# Shaping a minibinder for a polyketide cyclase

A loop tryptophan stands out in the site considered here, on a polyketide cyclase from Hyphomonadaceae. The site also includes methionines, acidic side chains and several glycines.

Target: MNKRAGHDLHIIREFGASRQTIWRCWSEPELFKKWFCPLPWTVTSCELALRAGGQMDIVMEGPNGERVENLGMYLYVDPGIAMVFTDGYRAGFLPQADPFMTGYLLLESLPNGSTRMTWGAKHPTEEKMNQHLEMGFDAGWNAAADQLGALSSAIY

Starting binder, 83 residues: GKKKRKKVRLRVKYKPKDDDDDDDDDKKEKELNIIMYSENPEATKKAVKDAKGGFKFVQLVNGTAFFIGFPPDYEVEVEEEEE

A model of the two together, with the target as the first chain:
Amino acid sequence: MNKRAGHDLHIIREFGASRQTIWRCWSEPELFKKWFCPLPWTVTSCELALRAGGQMDIVMEGPNGERVENLGMYLYVDPGIAMVFTDGYRAGFLPQADPFMTGYLLLESLPNGSTRMTWGAKHPTEEKMNQHLEMGFDAGWNAAADQLGALSSAIY
Amino acid sequence: GKKKRKKVRLRVKYKPKDDDDDDDDDKKEKELNIIMYSENPEATKKAVKDAKGGFKFVQLVNGTAFFIGFPPDYEVEVEEEEE
């Protein structure tokens, strides 16, 4: 096991839309809300301040009136190319107890104008990574990516 | 008009389904603790309890929100805890 890997889980997907279109879906609140949560859950509000130290706050609601707040922070933003974000901090680098993961996104333009997206998470421990996998990481993140694909195709 | 949400704390026990020769290591039951706010706590508990592979996203007790869903090949048992 390579300890430098950080207990990584990720998906890699290709979309017909341009890199800029995929980035819009990750960066514009009104687009982000349309795809990020696999149905029947939805993002009902979000604050996406794309800069190091900026808010990544997401409110999700479920079919029985459930409400979940995800408070996080961006660590790195290269517009149109990459972002890194974490639940280890809230906006302004305020530490949070017991981080679960640091997420990342990389977008690459393909020769035909389509986009390869790598979307992943690094976990502080093997145990948290394994729990994430057992909780349905692959099925859940791919369901979100399917919704992203549909949205990006519709707006491209 | 908005309905008031109540805190729901659930203990979820889960393990892979047995579908061939049993291995004692494969039978270990694992546990996670979930906190959600819900307008309909009984419906939320029922949805988590009954949603084998269909209940995809809950917040973990141990931090910020996470996407979660159990694969269909897992046995899932849900208990409500009082806070």

Every structure and binding effect below is computed, not measured. Each mutant is built on the running best and compared with it. Changes are always in the binder, and their contact partners are in the target.

## Proline in place of Phe57, serine in place of Thr64

On adjacent strands, Phe57 rests against target Trp41 and Thr64 grazes Asp87. How does this mutant compare with the start?

Prediction: It ranks higher and becomes the running best. Pro57 contacts target Trp41, Met60 and Val68, while Ser64 hydrogen-bonds to Asp87. Broader nonpolar packing, the new bond or both may help.

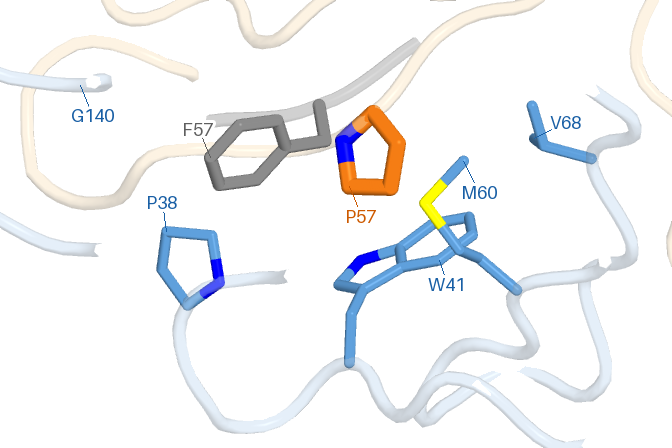
Proline (orange) in place of Phe57 (gray), with target Trp41, Met60 and Val68 (blue). Each close-up shows one of several predicted models, with close polar atoms joined by dashes; the text follows the consensus of the predictions, so the two can differ.

## Lysine in place of Arg5, aspartate in place of Phe70, tyrosine in place of Pro71

In the loops, Arg5 salt-bridges target Glu61, Phe70 lies against Met135 and Pro71 brushes Glu134. What happens to binding?

Prediction: Predicted affinity is much lower, and the binder shifts. Tyr71 adds contacts, but Lys5 lacks the salt bridge and Asp70 leaves target Met135, probably a poor partner for a carboxylate.

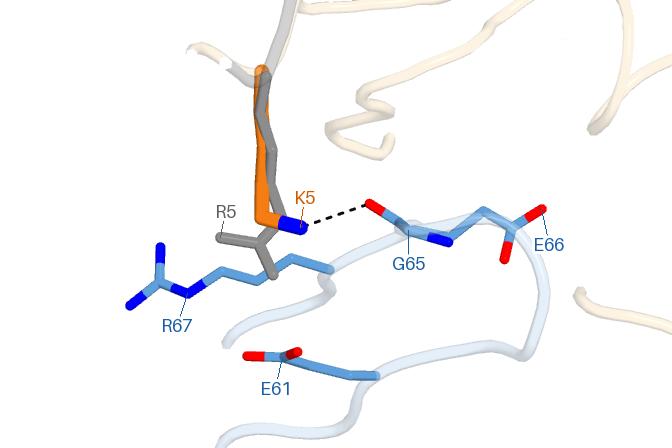
Lysine in place of Arg5, with target Glu61 and Arg67.

## Glutamate in place of Tyr37, aspartate in place of Asn40, valine in place of Phe66

Tyr37 and Asn40 make backbone bonds with target Arg67 and Asn64, while strand residue Phe66 meets Phe100 and Met135. Where does this mutant rank?

Prediction: It ranks higher, and all three changes carry forward. Those contacts persist, and binder Glu39 gains a backbone bond with target Asn64, perhaps securing the loop.

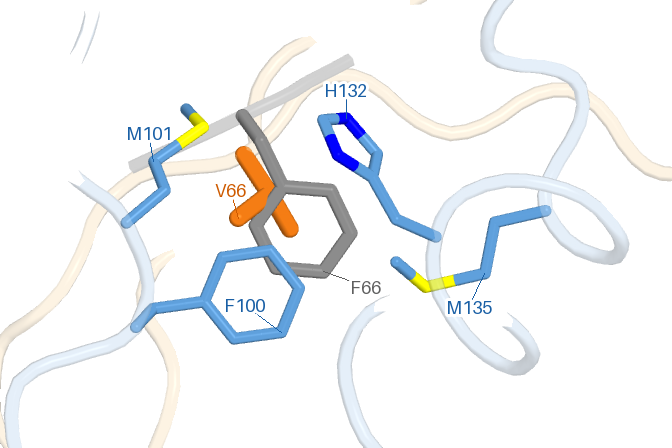
Valine in place of Phe66, with target Phe100 and Met135.

## Leucine in place of Ser38, arginine in place of Gly63, isoleucine in place of Phe70

Strand residues Ser38 and Gly63 only skim the target, whereas Phe70 contacts its Met135. What is the effect?

Prediction: The mutant ranks far lower. Arg63 salt-bridges target Asp87, but the binder moves and its Lys30 loses target Glu134. Accommodating larger side chains may displace it.

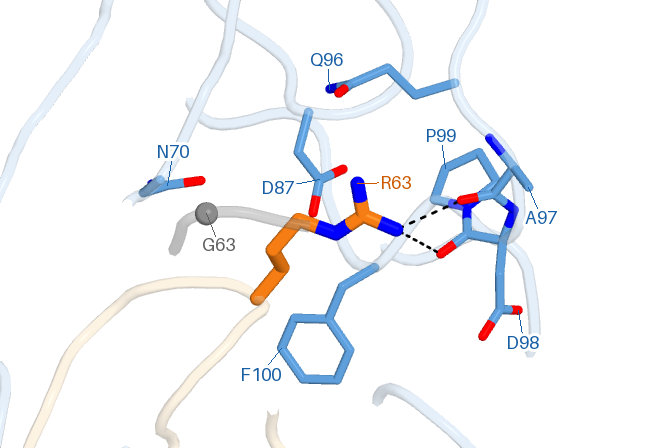
Arginine in place of Gly63, old binder overlaid on the new pose, with target Asp87 and Phe100.

## Valine in place of Phe55, threonine in place of Lys56

Loop residue Phe55 covers target Pro38, Gly136, Ala139 and Gly140, and Lys56 leans on Trp41. How do smaller side chains fare?

Prediction: The pair is predicted to improve binding and is kept. Val55 retains only target Pro38, and Thr56 scarcely reaches Trp41. Binder Gly53 gains a backbone bond with target Gly140, suggesting that less bulk allows a closer approach.

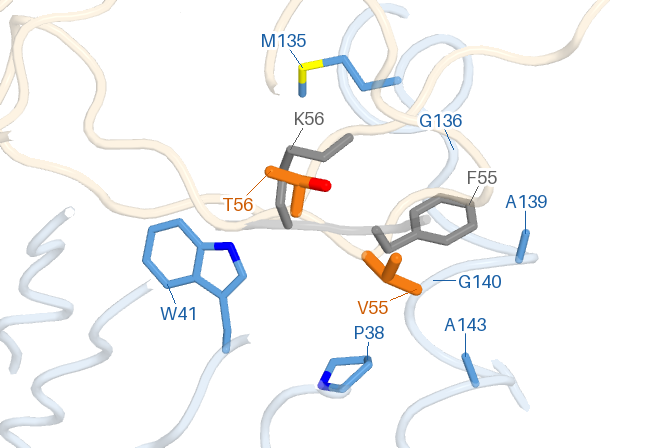
Valine and threonine in place of Phe55 and Lys56, with target Pro38, Trp41 and Gly140.

## Phenylalanine in place of Leu32, tyrosine in place of Val58, glutamate in place of Gln59

On the strands, Leu32 contacts target Met135, Val58 grazes Val68 and Gln59 bonds to Glu69's backbone. What follows?

Prediction: The changes are predicted to impair binding greatly. Both rings find contacts, but Glu59 loses the bond, plausibly because a carboxylate cannot donate hydrogen bonds as an amide does.

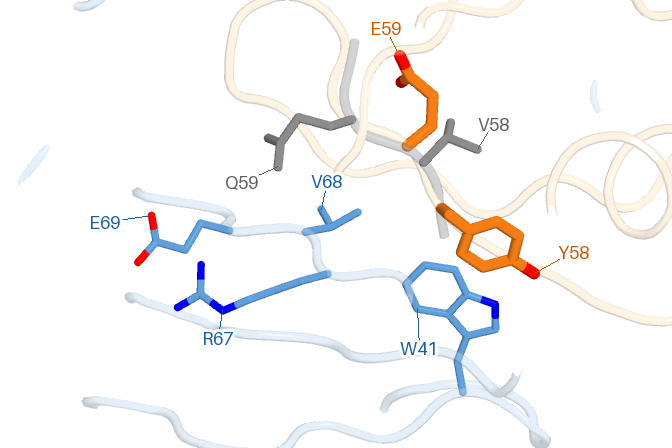
Tyrosine and glutamate in place of Val58 and Gln59, with target Trp41 and Glu69.

## Phenylalanine in place of Tyr14, lysine in place of Glu37

Tyr14, on the first strand, hydrogen-bonds to target Gln131, and Glu37 pairs with Arg67's backbone. Which way does affinity move?

Prediction: Predicted affinity is lower. Phe14 has no hydroxyl for that bond, and Lys37 brings positive charge near target Arg67. Either could be responsible.

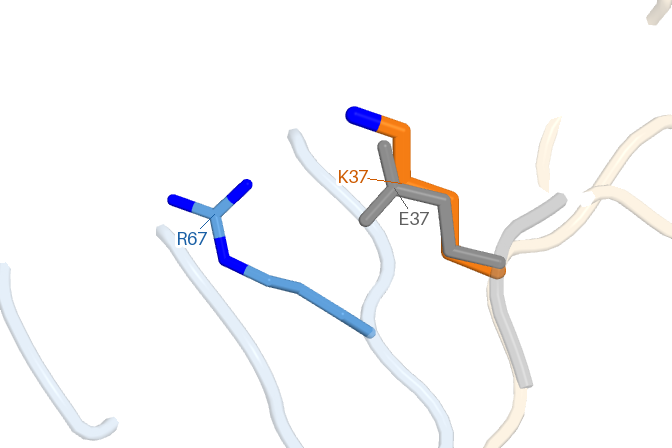
Lysine in place of Glu37, with target Arg67.

## Serine in place of Gly54, arginine in place of Ser64, leucine in place of Ala65

Loop residue Gly54 skims the target, Ser64 bonds to its Asp87 and Ala65 touches its Asn70. What does added bulk do?

Prediction: This mutant ranks much lower. Arg64 and Leu65 pack more widely, yet the hydrogen bonds to target Asp87 and Gly140 disappear, which may outweigh the packing.

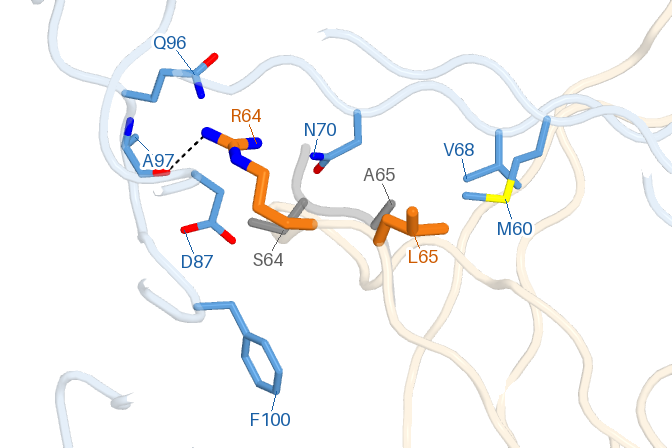
Arginine and leucine in place of Ser64 and Ala65, with target Asn70 and Asp87.

## Valine in place of Ser38 and of Tyr74

Ser38 now bonds to target Asn64's backbone, and Tyr74, on the last strand, contacts Glu134. How do the valines compare?

Prediction: They rank far lower. Val38 touches target Glu66 but loses the hydrogen bond, and Val74 makes no lasting contact. Both losses may matter.

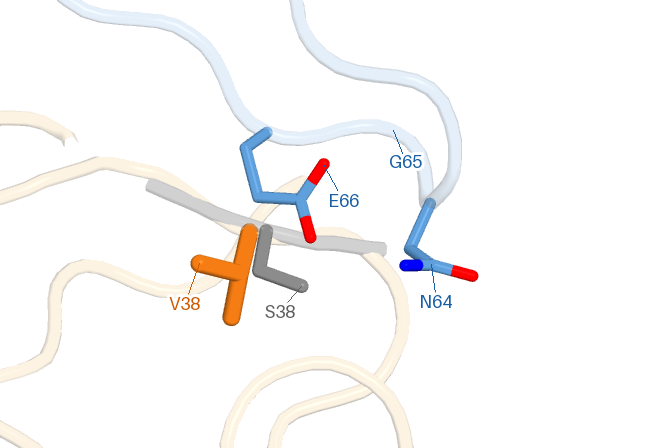
Valine in place of Ser38, with target Asn64 and Glu66.

## Threonine in place of Glu37, valine in place of Ser38, asparagine in place of Asp50

Glu37 and Ser38 bond to the target backbone, while helix residue Asp50 has no regular partner. What results?

Prediction: Predicted affinity is far lower. Thr37 keeps its backbone pairing, but binder positions 38 to 40 lose their bonds to target Asn64. The serine hydroxyl may organize this stretch.

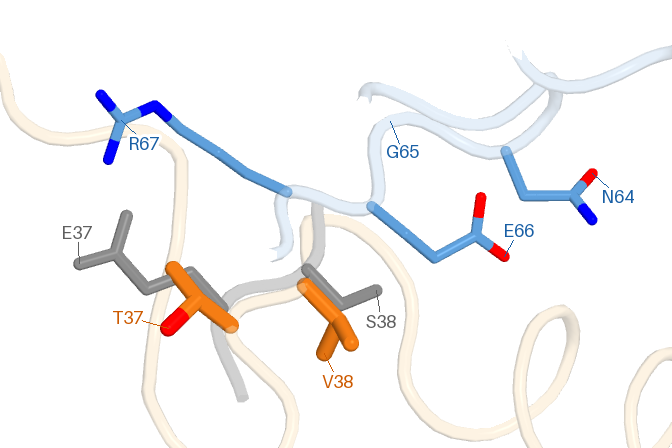
Threonine and valine in place of Glu37 and Ser38, with target Asn64 and Arg67.

## Asparagine in place of Lys30, leucine in place of Ser64

Strand residue Lys30 salt-bridges target Glu134, and Ser64 bonds to Asp87. Does the rank change?

Prediction: The mutant ranks lower. Asn30 trades the salt bridge for a hydrogen bond, and Leu64 presses against target Asp87, Phe100 and Met101. Both target carboxylates probably prefer their former partners.

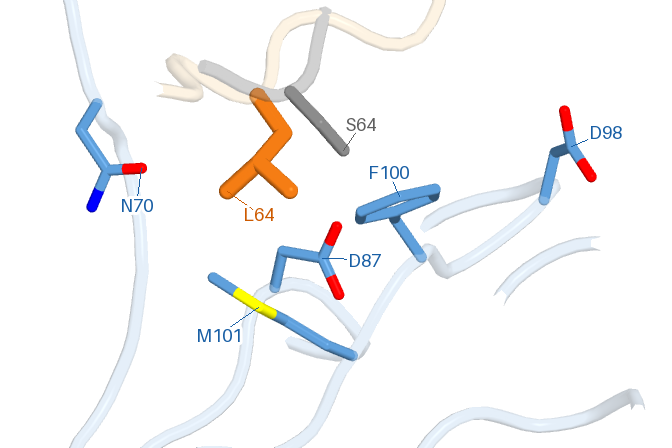
Leucine in place of Ser64, with target Asp87, Phe100 and Met101.

## Methionine in place of Gly53, lysine in place of Ser64, arginine in place of Tyr74

The existing residues engage target Gly140, Asp87 and Glu134, respectively. How does binding respond?

Prediction: The combination is predicted to impair binding severely. The binder shifts, Met53 lacks the backbone bond, Lys64 touches target Asp87 without a salt bridge, and Arg74 disengages. Long side chains may fit poorly at 53 and 64.

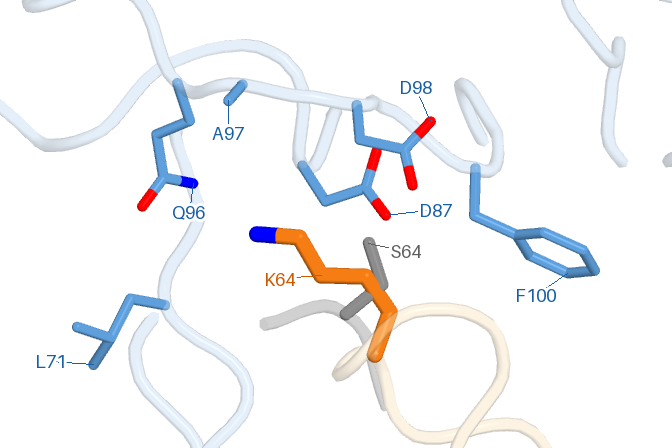
Lysine in place of Ser64, with target Asp87 and Phe100.

## Aspartate in place of Glu39, valine in place of Ala43

Loop residue Glu39 makes backbone bonds with target Asn64 and Gly65, and helix residue Ala43 touches Asn64. What should be expected?

Prediction: This pair ranks much lower. Val43 keeps its contact, but Asp39 disengages and binder Asp40 loses its backbone bond. Either change might distort the loop.

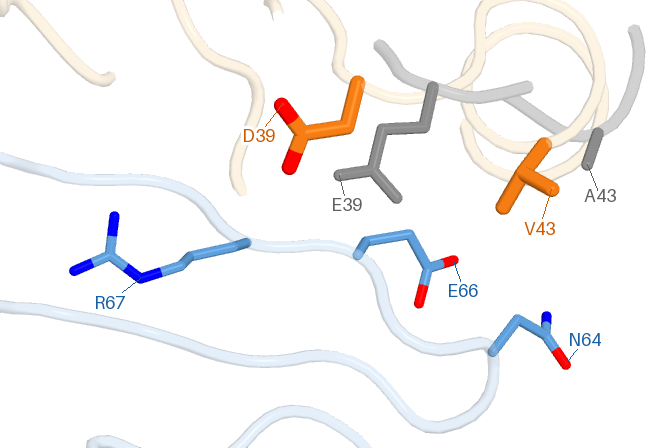
Aspartate and valine in place of Glu39 and Ala43, old binder overlaid on the new pose, with target Asn64.

## Serine in place of Pro57, glutamate in place of Tyr74

Pro57 nestles against target Trp41, Met60 and Val68, and Tyr74 against Glu134. How do these polar replacements fare?

Prediction: Their predicted affinity is much lower. Ser57 retains only target Trp41, probably leaving the nonpolar patch underfilled. Glu74 hardly reaches target Glu134, which may repel it.

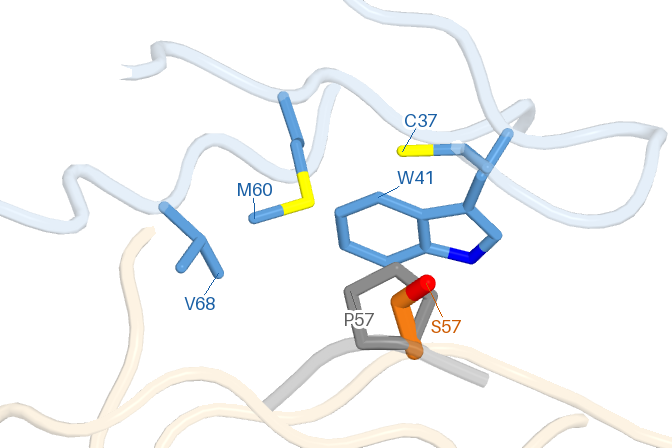
Serine in place of Pro57, with target Trp41, Met60 and Val68.

## Isoleucine in place of Arg5 and of Phe70

Arg5 engages target Glu61, Gly65 and Arg67, while Phe70 spans Glu134 and Met135. Where do the isoleucines rank?

Prediction: They rank far lower. Ile5 loses those partners and Ile70 merely brushes target Met135, suggesting that reach, charge or both are missed.

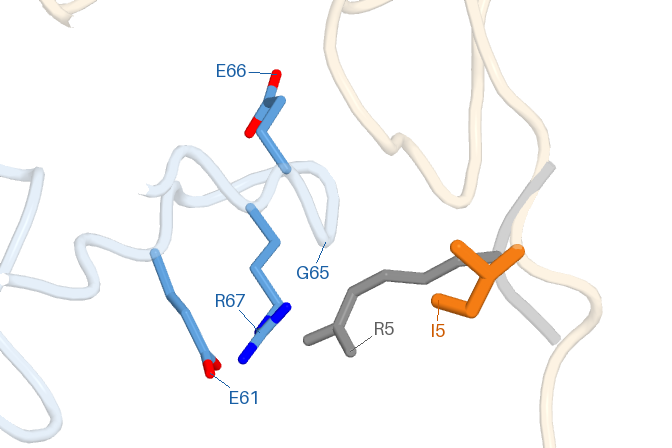
Isoleucine in place of Arg5, with target Glu61, Gly65 and Arg67.

## Asparagine in place of Thr56, glutamate in place of Gly69, valine in place of Tyr74

Thr56 grazes target Trp41, loop residue Gly69 bonds to Met135's backbone and Tyr74 contacts Glu134. What is the net effect?

Prediction: The trio is predicted to impair binding sharply. Asn56 bonds to target Trp41 and Glu69 reaches Ala139, but binder positions 14, 30 and 74 stop packing against target Glu134, possibly the greater cost.

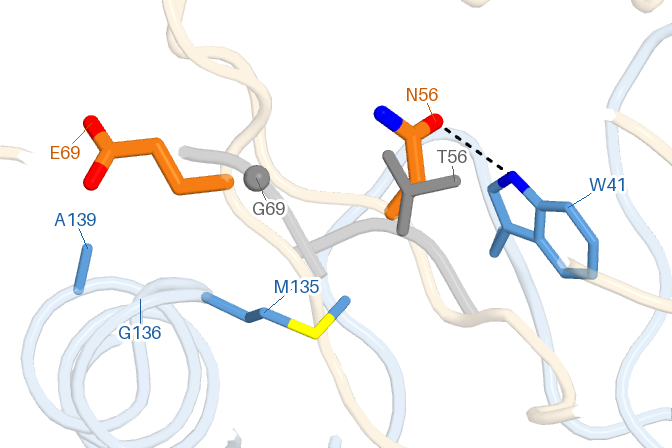
Asparagine and glutamate in place of Thr56 and Gly69, with target Trp41 and Ala139.

## Aspartate in place of Glu37, asparagine in place of Val55, tyrosine in place of Gly69

Glu37 and Gly69 make backbone bonds with target Arg67 and Met135, and Val55 rests on Pro38. How does this mutant compare?

Prediction: It ranks lower. Those contacts survive, and Asn55 and Tyr69 reach target Gly140, but binder Gly53 loses its bond there, perhaps through crowding.

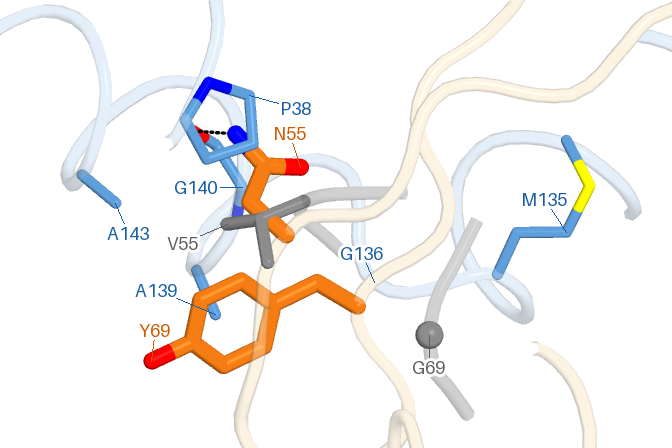
Asparagine and tyrosine in place of Val55 and Gly69, with target Pro38 and Gly140.

## The overall best design

The fifth mutant, carrying Glu37, Asp40, Val55, Thr56, Pro57, Ser64 and Val66, ranks far higher than the start, and its interface is predicted with confidence.

Final binder: GKKKRKKVRLRVKYKPKDDDDDDDDDKKEKELNIIMESEDPEATKKAVKDAKGGVTPVQLVNGSAVFIGFPPDYEVEVEEEEE

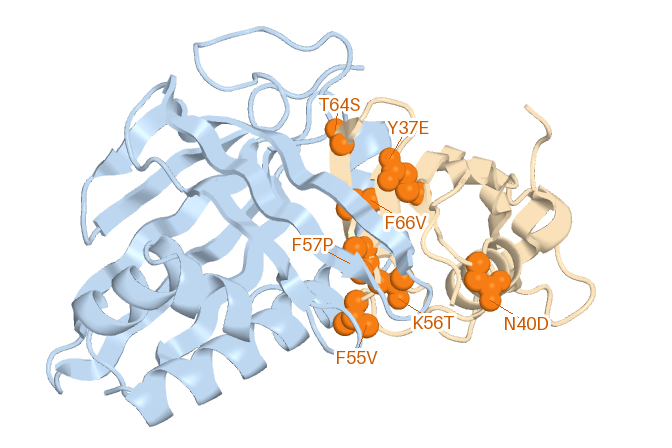
The final complex, with the target pale blue, the binder pale orange and side chains differing from the start as orange spheres.

## What this target wants

Every mutant combines changes, so individual preferences remain inferences. The predictions favor backbone pairing from binder positions 37 to 40 to target Asn64, Gly65 and Arg67, supported by serine at 38 and arginine at 5. Binder Gly53 and Gly69 add backbone bonds to target Gly140 and Met135.

For packing, they favor compact Val55 and Pro57 at target Pro38 and Trp41, with binder Leu32, Val66, Ile68 and Phe70 around target Met135. Target Glu134 appears best served by binder Lys30, Tyr14 and Tyr74. Hydrogen-bond donors suit binder positions 59 (glutamine) and 64 (serine).

The predictions disfavor bulk at binder positions 53 and 64, nonpolar residues at 38, positive charge at 37, and extra packing gained at the expense of existing backbone bonds.